# Designing a minibinder for the lactose-specific EIIA component

A lone phenylalanine lies among the aliphatic and polar side chains of a helical site on our target, the lactose-specific EIIA component of the bacterial phosphotransferase system (PTS).

Target sequence: MNDQNTLNESEDQDPEMVSFGLIAQAGAARSMAFEALKAAKQGDFIHAEELLKQADSSILEAHHIQTSLLSKEARGEHTKVDVILVHAQDHLMTAILAKELIAEMVELYKKLDASA

The 93-residue binder meets this site with two helices.

Starting binder: TLITPLLNLAVRVLRFYKIFKRRLRRVIERPFDDGDDDGLARRYLDDPDDELDRTVSRLIKALFKLIVAVARASGVDVDSVFTELFRLLDEDD

Predicted starting complex, target first:
Amino acid sequence: MNDQNTLNESEDQDPEMVSFGLIAQAGAARSMAFEALKAAKQGDFIHAEELLKQADSSILEAHHIQTSLLSKEARGEHTKVDVILVHAQDHLMTAILAKELIAEMVELYKKLDASA
Amino acid sequence: TLITPLLNLAVRVLRFYKIFKRRLRRVIERPFDDGDDDGLARRYLDDPDDELDRTVSRLIKALFKLIVAVARASGVDVDSVFTELFRLLDEDD
């Protein structure tokens, strides 16, 4: 019982499904972050914060997918890496950047509004 | 004023973008891309992957719009704020 085998996974973690999951969660996080920025520009900071929490939830789901891949690799269960999986990781990194920057910008819009 | 924390944020983001772009470049081939009028933002966006570069470009444009809004609300000259931003970025070389 050791190793190598177990299955795994996931019930199925073929690379295309992993990549589609990463792209979907990254796209959702990115969309919600930009909607939060739009809400903050309109002064609707309650809605902006709610959207940022939803974006964080999508990023957390994508992070769980990544952690699953890292755990498999550490157990010697190598995931087939292809261009689509690499591209999906880039979408996740970009979504994280968008959410982090937009969260800081929402805080600045709040301070700008309060300074009036 | 809000200018100091905004410049600190902008410096951190633009430095993070350089690191991120290096990682992005490692995994993506770069085809030719041309045509854009935003000269300052373009120095930080020279990557050919359309979806990822468009997201980063929107973020940088949004950051610069916020810089302009805060400078004007604070009565500070916009060009001076951008000059200081890029001076701070260059001092870390």

All structures here are predicted, and every effect on binding is computed from them rather than measured. Each mutant is built on and compared with the baseline, the best design so far. Mutated residues belong to the binder, and the partners they contact belong to the target.

## Phe16 to Tyr, Phe20 to Leu, Asp49 to Asn

On helix 1, Phe16 rests on Leu97 and Phe20 on Thr94, while Asp49 on helix 2 grazes His87. Is this mutant predicted to enhance binding, weaken it or be neutral?

Neutral, so the baseline stays. Tyr16 keeps the Leu97 contact, but Leu20 and Asn49 have no steady partners, and binder Leu52 leaves His91. The lost contacts seem dispensable here.

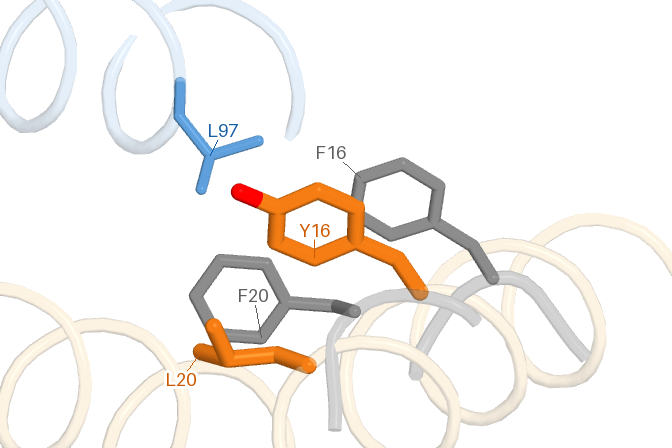
Phe16 to Tyr and Phe20 to Leu with target Leu97; close-ups show old side chains in gray, new ones in orange and target residues in blue. Dashes in these pictures mark polar contacts in a single prediction; the text counts only contacts that most of the models share.

## Ala62 to Glu

Ala62, on helix 2, only brushes Leu37 and Met105. Should we expect glutamate to boost binding?

Yes, a boost is predicted, and this becomes the baseline. Glu62 packs against both residues and forms a salt bridge with Lys41, although binder Phe20 loses Thr94. Glutamate probably suits this spot because its methylenes cover nonpolar surface while its carboxylate reaches a positive charge.

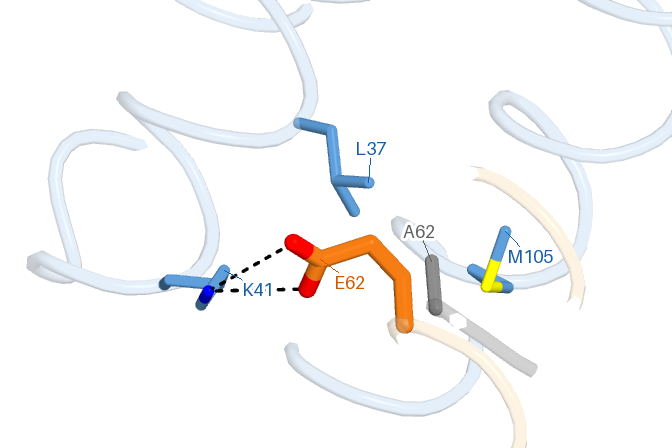
Ala62 to Glu with target Leu37, Lys41 and Met105.

## Leu45 to Tyr

Leu45, on helix 2, has no steady partner. Is tyrosine a neutral change?

Yes, predicted binding is about the same, and the baseline stays. The larger ring finds no partner either.

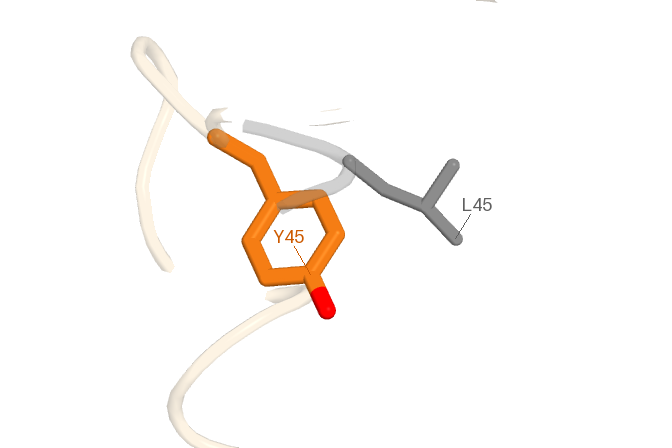
Leu45 to Tyr, with no target residue close enough to draw.

## Leu52 to Ile, Leu59 to Met, Leu66 to Tyr

All three sit on helix 2. Leu52 touches Thr94; Leu59 nestles among Phe34, Ala98, Leu101 and Ile102; Leu66 covers Met105, Leu108 and Tyr109. How would you classify the predicted effect?

Strongly detrimental, and the mutant is dropped. It has no reliable pose, so its contacts cannot be read. Reshaping three packing residues may spoil the fit, but none can be singled out.

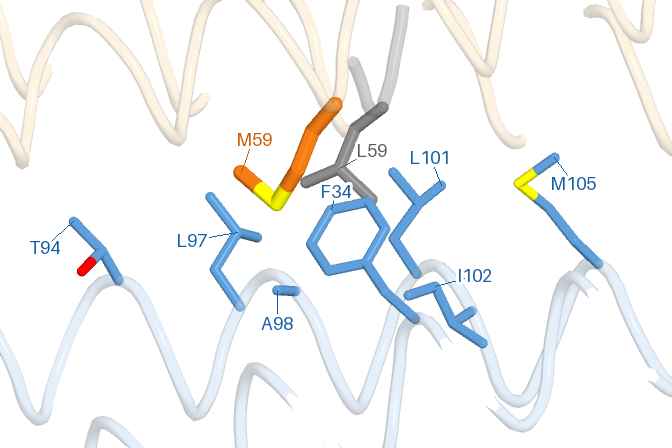
Leu59 to Met with target residues including Phe34, Ala98, Leu101 and Ile102.

## Phe16 to Leu, Asp47 to Glu, Leu59 to Phe

Phe16 lies on Leu97, Asp47 on helix 2 has no steady partner, and Leu59 fills the hydrophobic patch beside Phe34. Is a boost likely?

No, expect a steep decline, so the baseline stays. Leu16 loses Leu97, and Glu47 finds nothing. Phe59 trades Ala98 for Met105, and binder Thr55 loses Phe34. The ring may be too bulky at 59, though the shorter reach at 16 could also matter.

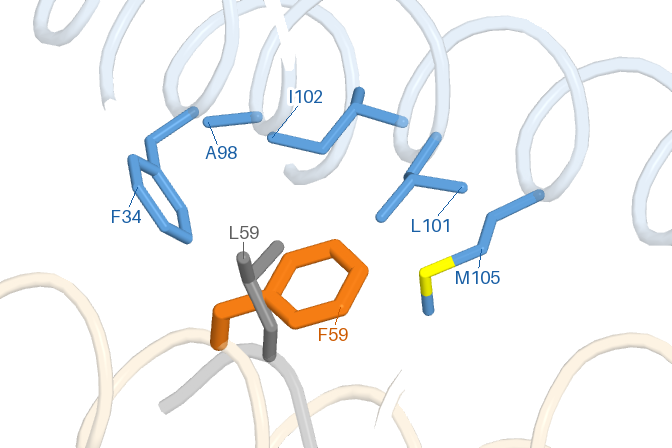
Leu59 to Phe with target Phe34, Ala98, Leu101, Ile102 and Met105.

## Leu2 to Pro, Arg12 to Tyr, Tyr44 to Trp

On helix 1, Leu2 touches Lys111 and Leu112, and Arg12 pairs with Glu104. Tyr44, on helix 2, leans on His87. Is this combination neutral?

No, it is predicted to be detrimental and is set aside. Pro2 and Tyr12 hold no steady contacts, binder Leu9 loses Glu104, and Trp44 shifts to Val83 and Ile84. A looser grip by helix 1 is a plausible cause.

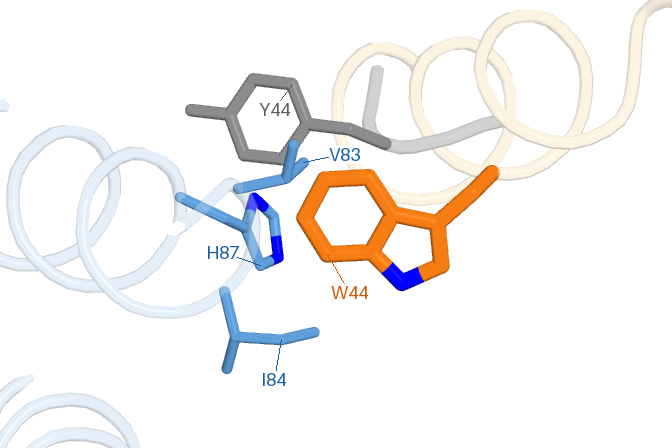
Tyr44 to Trp with target Val83, Ile84 and His87.

## Leu24 to Ile

Leu24, on helix 1, makes no lasting contact. Does the model rate isoleucine as enhancing, neutral or detrimental?

Neutral, leaving the baseline unchanged. Ile24 just skims Asp90, apparently too lightly to matter.

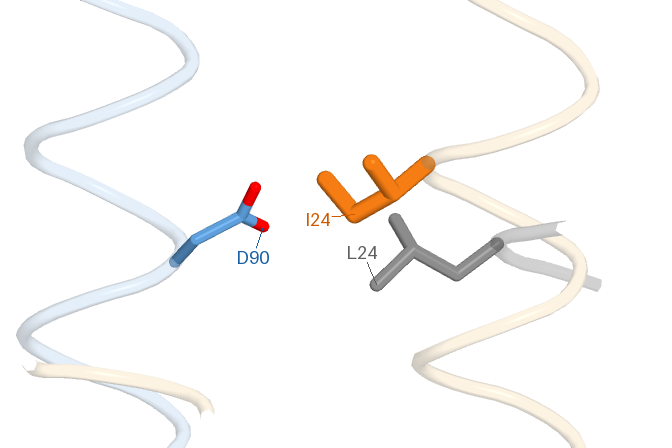
Leu24 to Ile with target Asp90.

## Leu52 to Arg, Leu59 to Met, Ala73 to Ile

Along helix 2, Leu52 touches Thr94, Leu59 occupies its hydrophobic patch, and Ala73 grazes Leu112. Should we expect stronger binding?

No, a large decline is predicted, and the mutant is discarded. Arg52 keeps Thr94 and gains a salt bridge with Asp90, and Ile73 packs on Leu112, but Met59 loses Ile102. Flexible methionine may fill the patch less well than branched leucine, though the other mutations may share the blame.

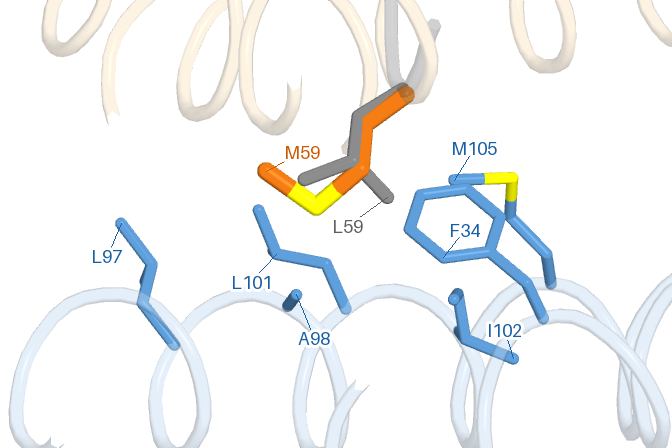
Leu59 to Met with target residues including Phe34, Ala98, Leu101 and Ile102.

## Asn8 to Gly, Ala10 to Val, Leu40 to Glu

Asn8 and Ala10, on helix 1, have no steady partners, while Leu40 on helix 2 touches Val83. Is this set neutral for binding?

No, it is predicted to be beneficial, and all three carry forward. None of the new residues holds a steady contact with the target, so the contacts do not explain the gain.

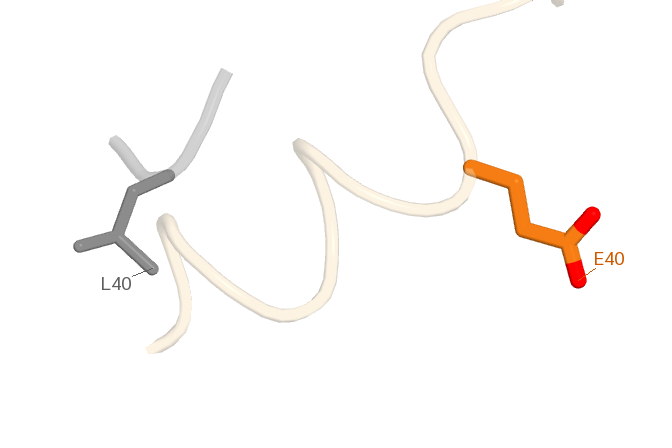
Leu40 to Glu, with no target residue near enough to show.

## Pro48 to Asp

Pro48, on helix 2, rests against His87. How would you classify aspartate's predicted effect?

Detrimental, so proline stays in the baseline. Asp48 keeps the packing and adds a hydrogen bond to His87. The contacts leave the decline unexplained, and an added hydrogen bond evidently guarantees nothing.

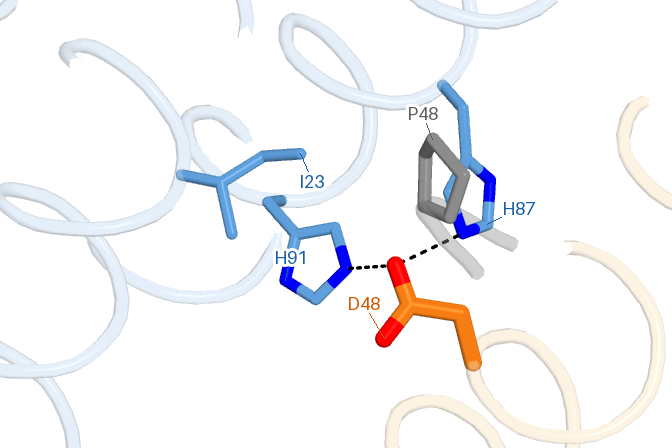
Pro48 to Asp with target Ile23, His87 and His91.

## Leu2 to Met, Pro5 to Gln, Pro48 to Asp

Early in helix 1, Leu2 touches Lys111 and Leu112, and Pro5 has no steady partner. Pro48 rests on His87. Should we expect a boost?

Yes, a large one is predicted, and this becomes the baseline. Met2 covers Leu108 and Lys111, and Gln5 also reaches Leu108. Asp48 hydrogen-bonds to His87 but sits near the like-charged Asp90. Binder Phe20 gains Asp90 and Met93, and Tyr44 gains His87, while Arg12 loses Glu104 and Thr55 loses Arg30 and Phe34.

Because Asp48 alone lowers predicted binding, the gain probably depends on Met2, Gln5 or both, perhaps through better seating of helix 1.

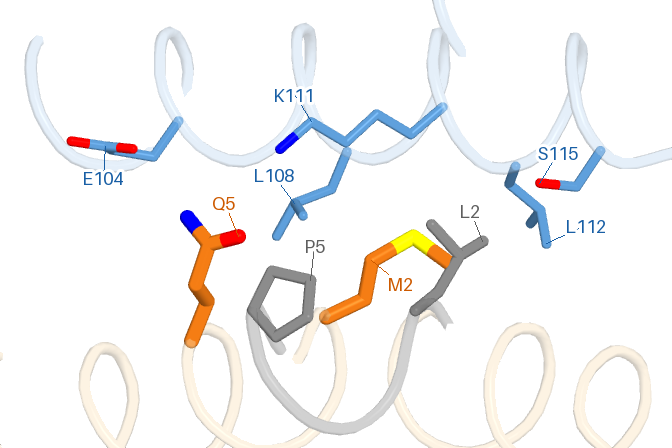
Leu2 to Met and Pro5 to Gln with target residues including Leu108, Lys111 and Leu112.

## Phe20 to Leu, Asp48 to Ser, Leu63 to Glu

Phe20 now spans Asp90, Met93 and Thr94, Asp48 bonds to His87, and Leu63 on helix 2 touches Met105. Is this mutant neutral?

No, it is predicted to be severely detrimental, with no dependable pose, and is rejected. Placing a charge against nonpolar Met105 makes Glu63 a suspect, especially as Leu20 is tolerated in an earlier mutant.

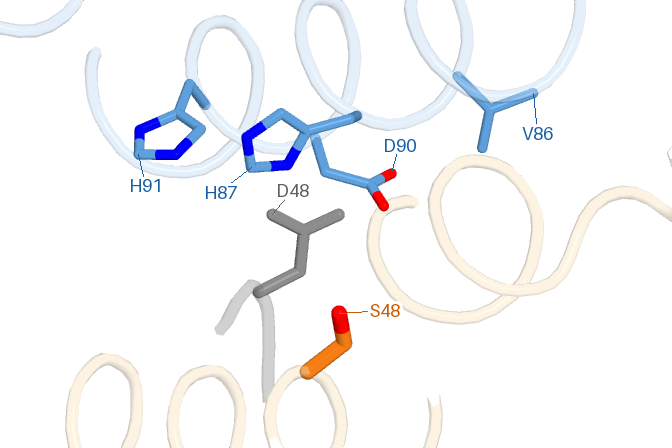
Asp48 to Ser with target Val86, His87, Asp90 and His91.

## Phe20 to Met

Phe20 lies across Asp90, Met93 and Thr94. Is methionine predicted to help, hurt or make no difference?

It makes little difference, and the baseline stays. Met20 keeps Asp90 and Met93, while binder Phe16 picks up Thr94. Hydrogen bonds appear from Gln5 to Glu104 and from Asp48 to His91. Position 20 seems not to need a ring.

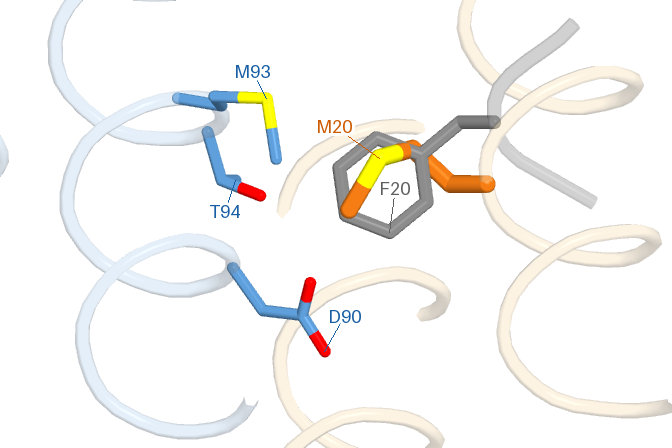
Phe20 to Met with target Asp90, Met93 and Thr94.

## Leu9 to Gly, Phe32 to Tyr, Leu52 to Tyr

Leu9 on helix 1 covers Leu101 and Glu104, Phe32 in the loop touches Val83, and Leu52 now only brushes Thr94. Is a boost likely?

No, expect a sharp fall, so the baseline holds. Gly9 loses Leu101, Tyr32 loses Val83, and Tyr52 presses on Asp90 and Thr94. Binder Arg12 and Thr55 regain old partners, but Phe20 loses Met93 and Thr94, and Ala41 loses Val83. Lost hydrophobic packing plausibly outweighs the gains.

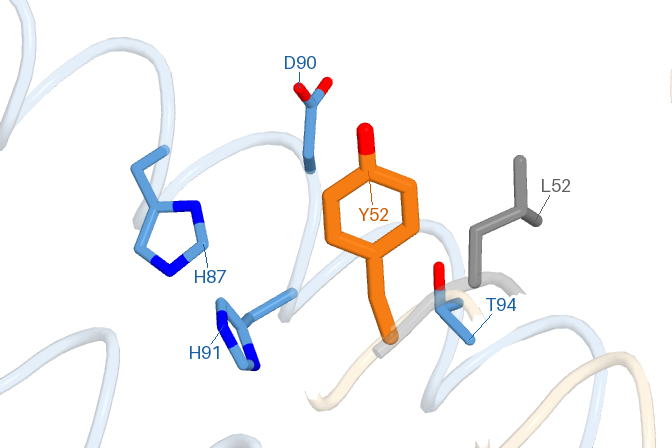
Leu52 to Tyr with target His87, Asp90, His91 and Thr94.

## Leu24 to His, Asp48 to Ser, Glu51 to Asp

Leu24 skims Asp90, Asp48 bonds to His87, and Glu51 on helix 2 pairs with Arg30. Is this change neutral?

Yes, the prediction hardly moves, and the baseline stays. His24 still skims Asp90, Ser48 hydrogen-bonds to His87 and Asp90, and Asp51 keeps the salt bridge while adding a hydrogen bond to His91. This polar region appears to accept several arrangements.

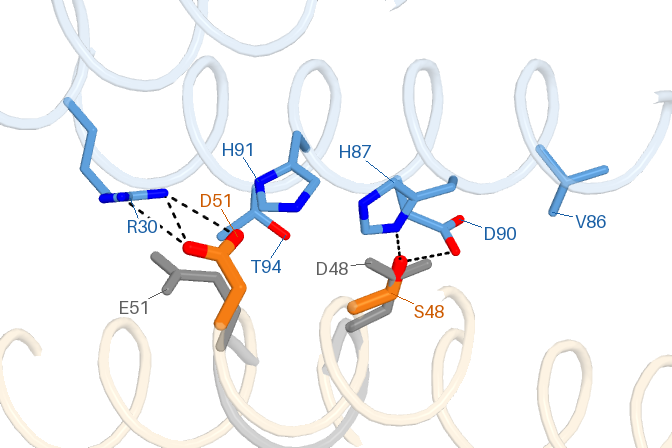
Asp48 to Ser and Glu51 to Asp with target residues including Arg30, His87, Asp90 and His91.

## Arg12 to Val

In this baseline, Arg12 forms a salt bridge with Glu100 and lies against Leu101. How would you classify valine's predicted effect?

Strongly detrimental, so arginine stays. Val12 reaches neither partner. Binder Gln5, Phe20 and Ala41 each lose a contact, while Leu52 and Thr55 gain some. Arginine probably supplies both the reach and the charge this spot needs, which fits the earlier decline in the mutant containing Tyr12.

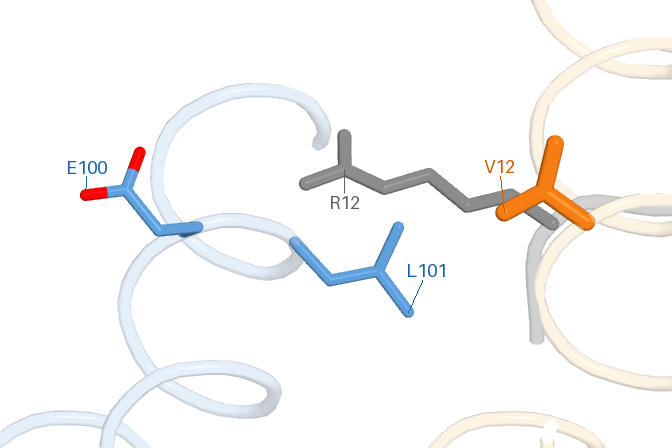
Arg12 to Val with target Glu100 and Leu101.

## Gln5 to Thr, Asp48 to Ser, Val70 to Ala

Gln5 touches Leu108, Asp48 bonds to His87, and Val70 on helix 2 meets Leu112. Should we expect a boost?

No, expect essentially no change, and the baseline stays. Thr5 and Ala70 only graze their partners, but Ser48 again bonds to His87 and Asp90. Binder Met2 gains Leu112, Leu45 gains Val83, and Asp47 bonds to His87. Small losses and gains may cancel.

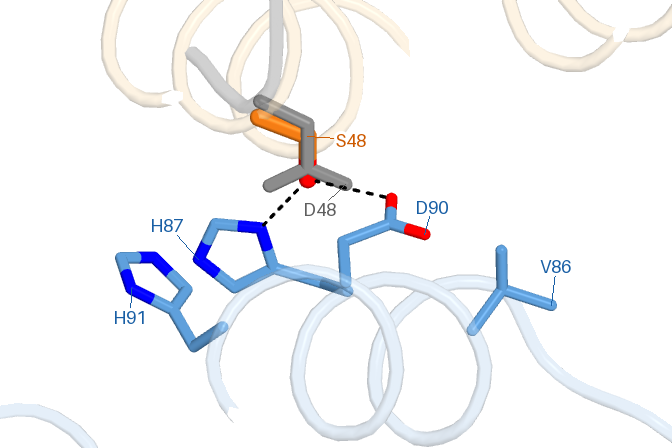
Asp48 to Ser with target Val86, His87, Asp90 and His91.

## Ala41 to Met, Glu62 to Ile, Lys65 to Tyr

On helix 2, Ala41 touches Val83, Glu62 packs on Leu37 and pairs with target Lys41, and Lys65 sits near that same positive charge. Is this mutant neutral?

No, predicted binding is far poorer, no trustworthy pose emerges, and the baseline stays. Isoleucine cannot form the salt bridge, and Met41 may crowd Val83, but their effects cannot be separated.

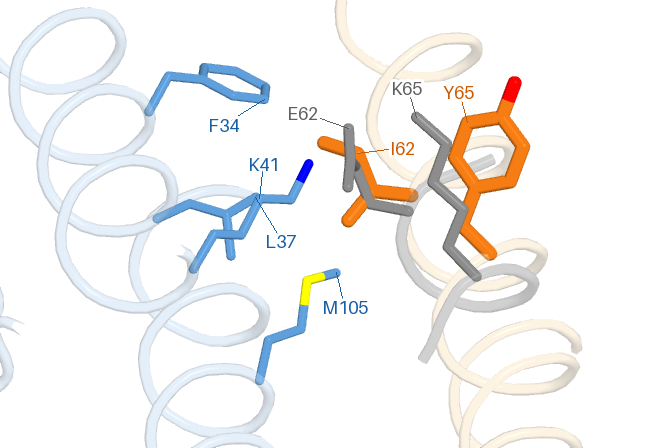
Glu62 to Ile and Lys65 to Tyr with target Phe34, Leu37, Lys41 and Met105.

## The best design

The best design carries Leu2 to Met, Pro5 to Gln, Asn8 to Gly, Ala10 to Val, Leu40 to Glu, Pro48 to Asp and Ala62 to Glu. It is predicted to bind far better than the start, with a confidently modelled interface.

Final binder: TMITQLLGLVVRVLRFYKIFKRRLRRVIERPFDDGDDDGEARRYLDDDDDELDRTVSRLIKELFKLIVAVARASGVDVDSVFTELFRLLDEDD

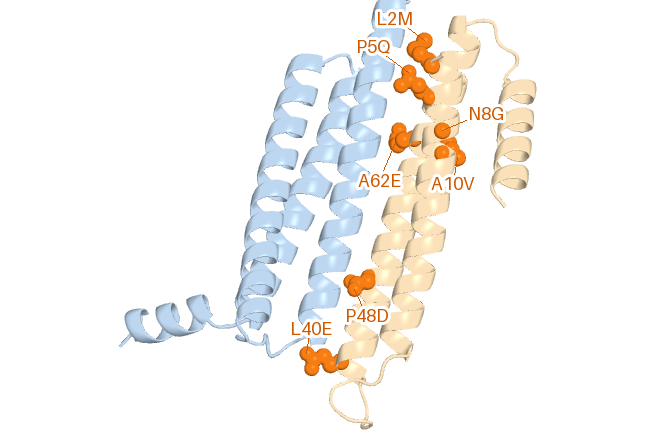
The final complex, with the target in pale blue, the binder in pale orange and side chains that differ from the start as orange spheres.

## What this target wants from a binder

The predictions favor nonpolar cover along the target's hydrophobic stripe. On binder helix 2, Leu59 meets Phe34, Leu97, Ala98 and Ile102, while Leu63 and Leu66 cover Met105. On helix 1, Leu9 and Val13 cover Leu101, an aromatic ring at 16 meets Leu97, and Met2, Gln5 and Leu6 gather around Leu108.

They also favor long, charged side chains that both pack and pair. The clearest single-mutation evidence supports binder Glu62 facing target Lys41 and binder Arg12 facing target Glu100 or Glu104. Binder positions 20, 24 and 45 are more forgiving, and in the final background 48 accepts aspartate or serine beside target His87.

The predictions argue against valine at 12 and against introducing Asp48 alone. Be wary, too, of replacing binder Leu52 or Leu59, stripping the side chain from 9, or putting a charge at 63. Each comes with a large predicted loss, though only ever alongside other mutations.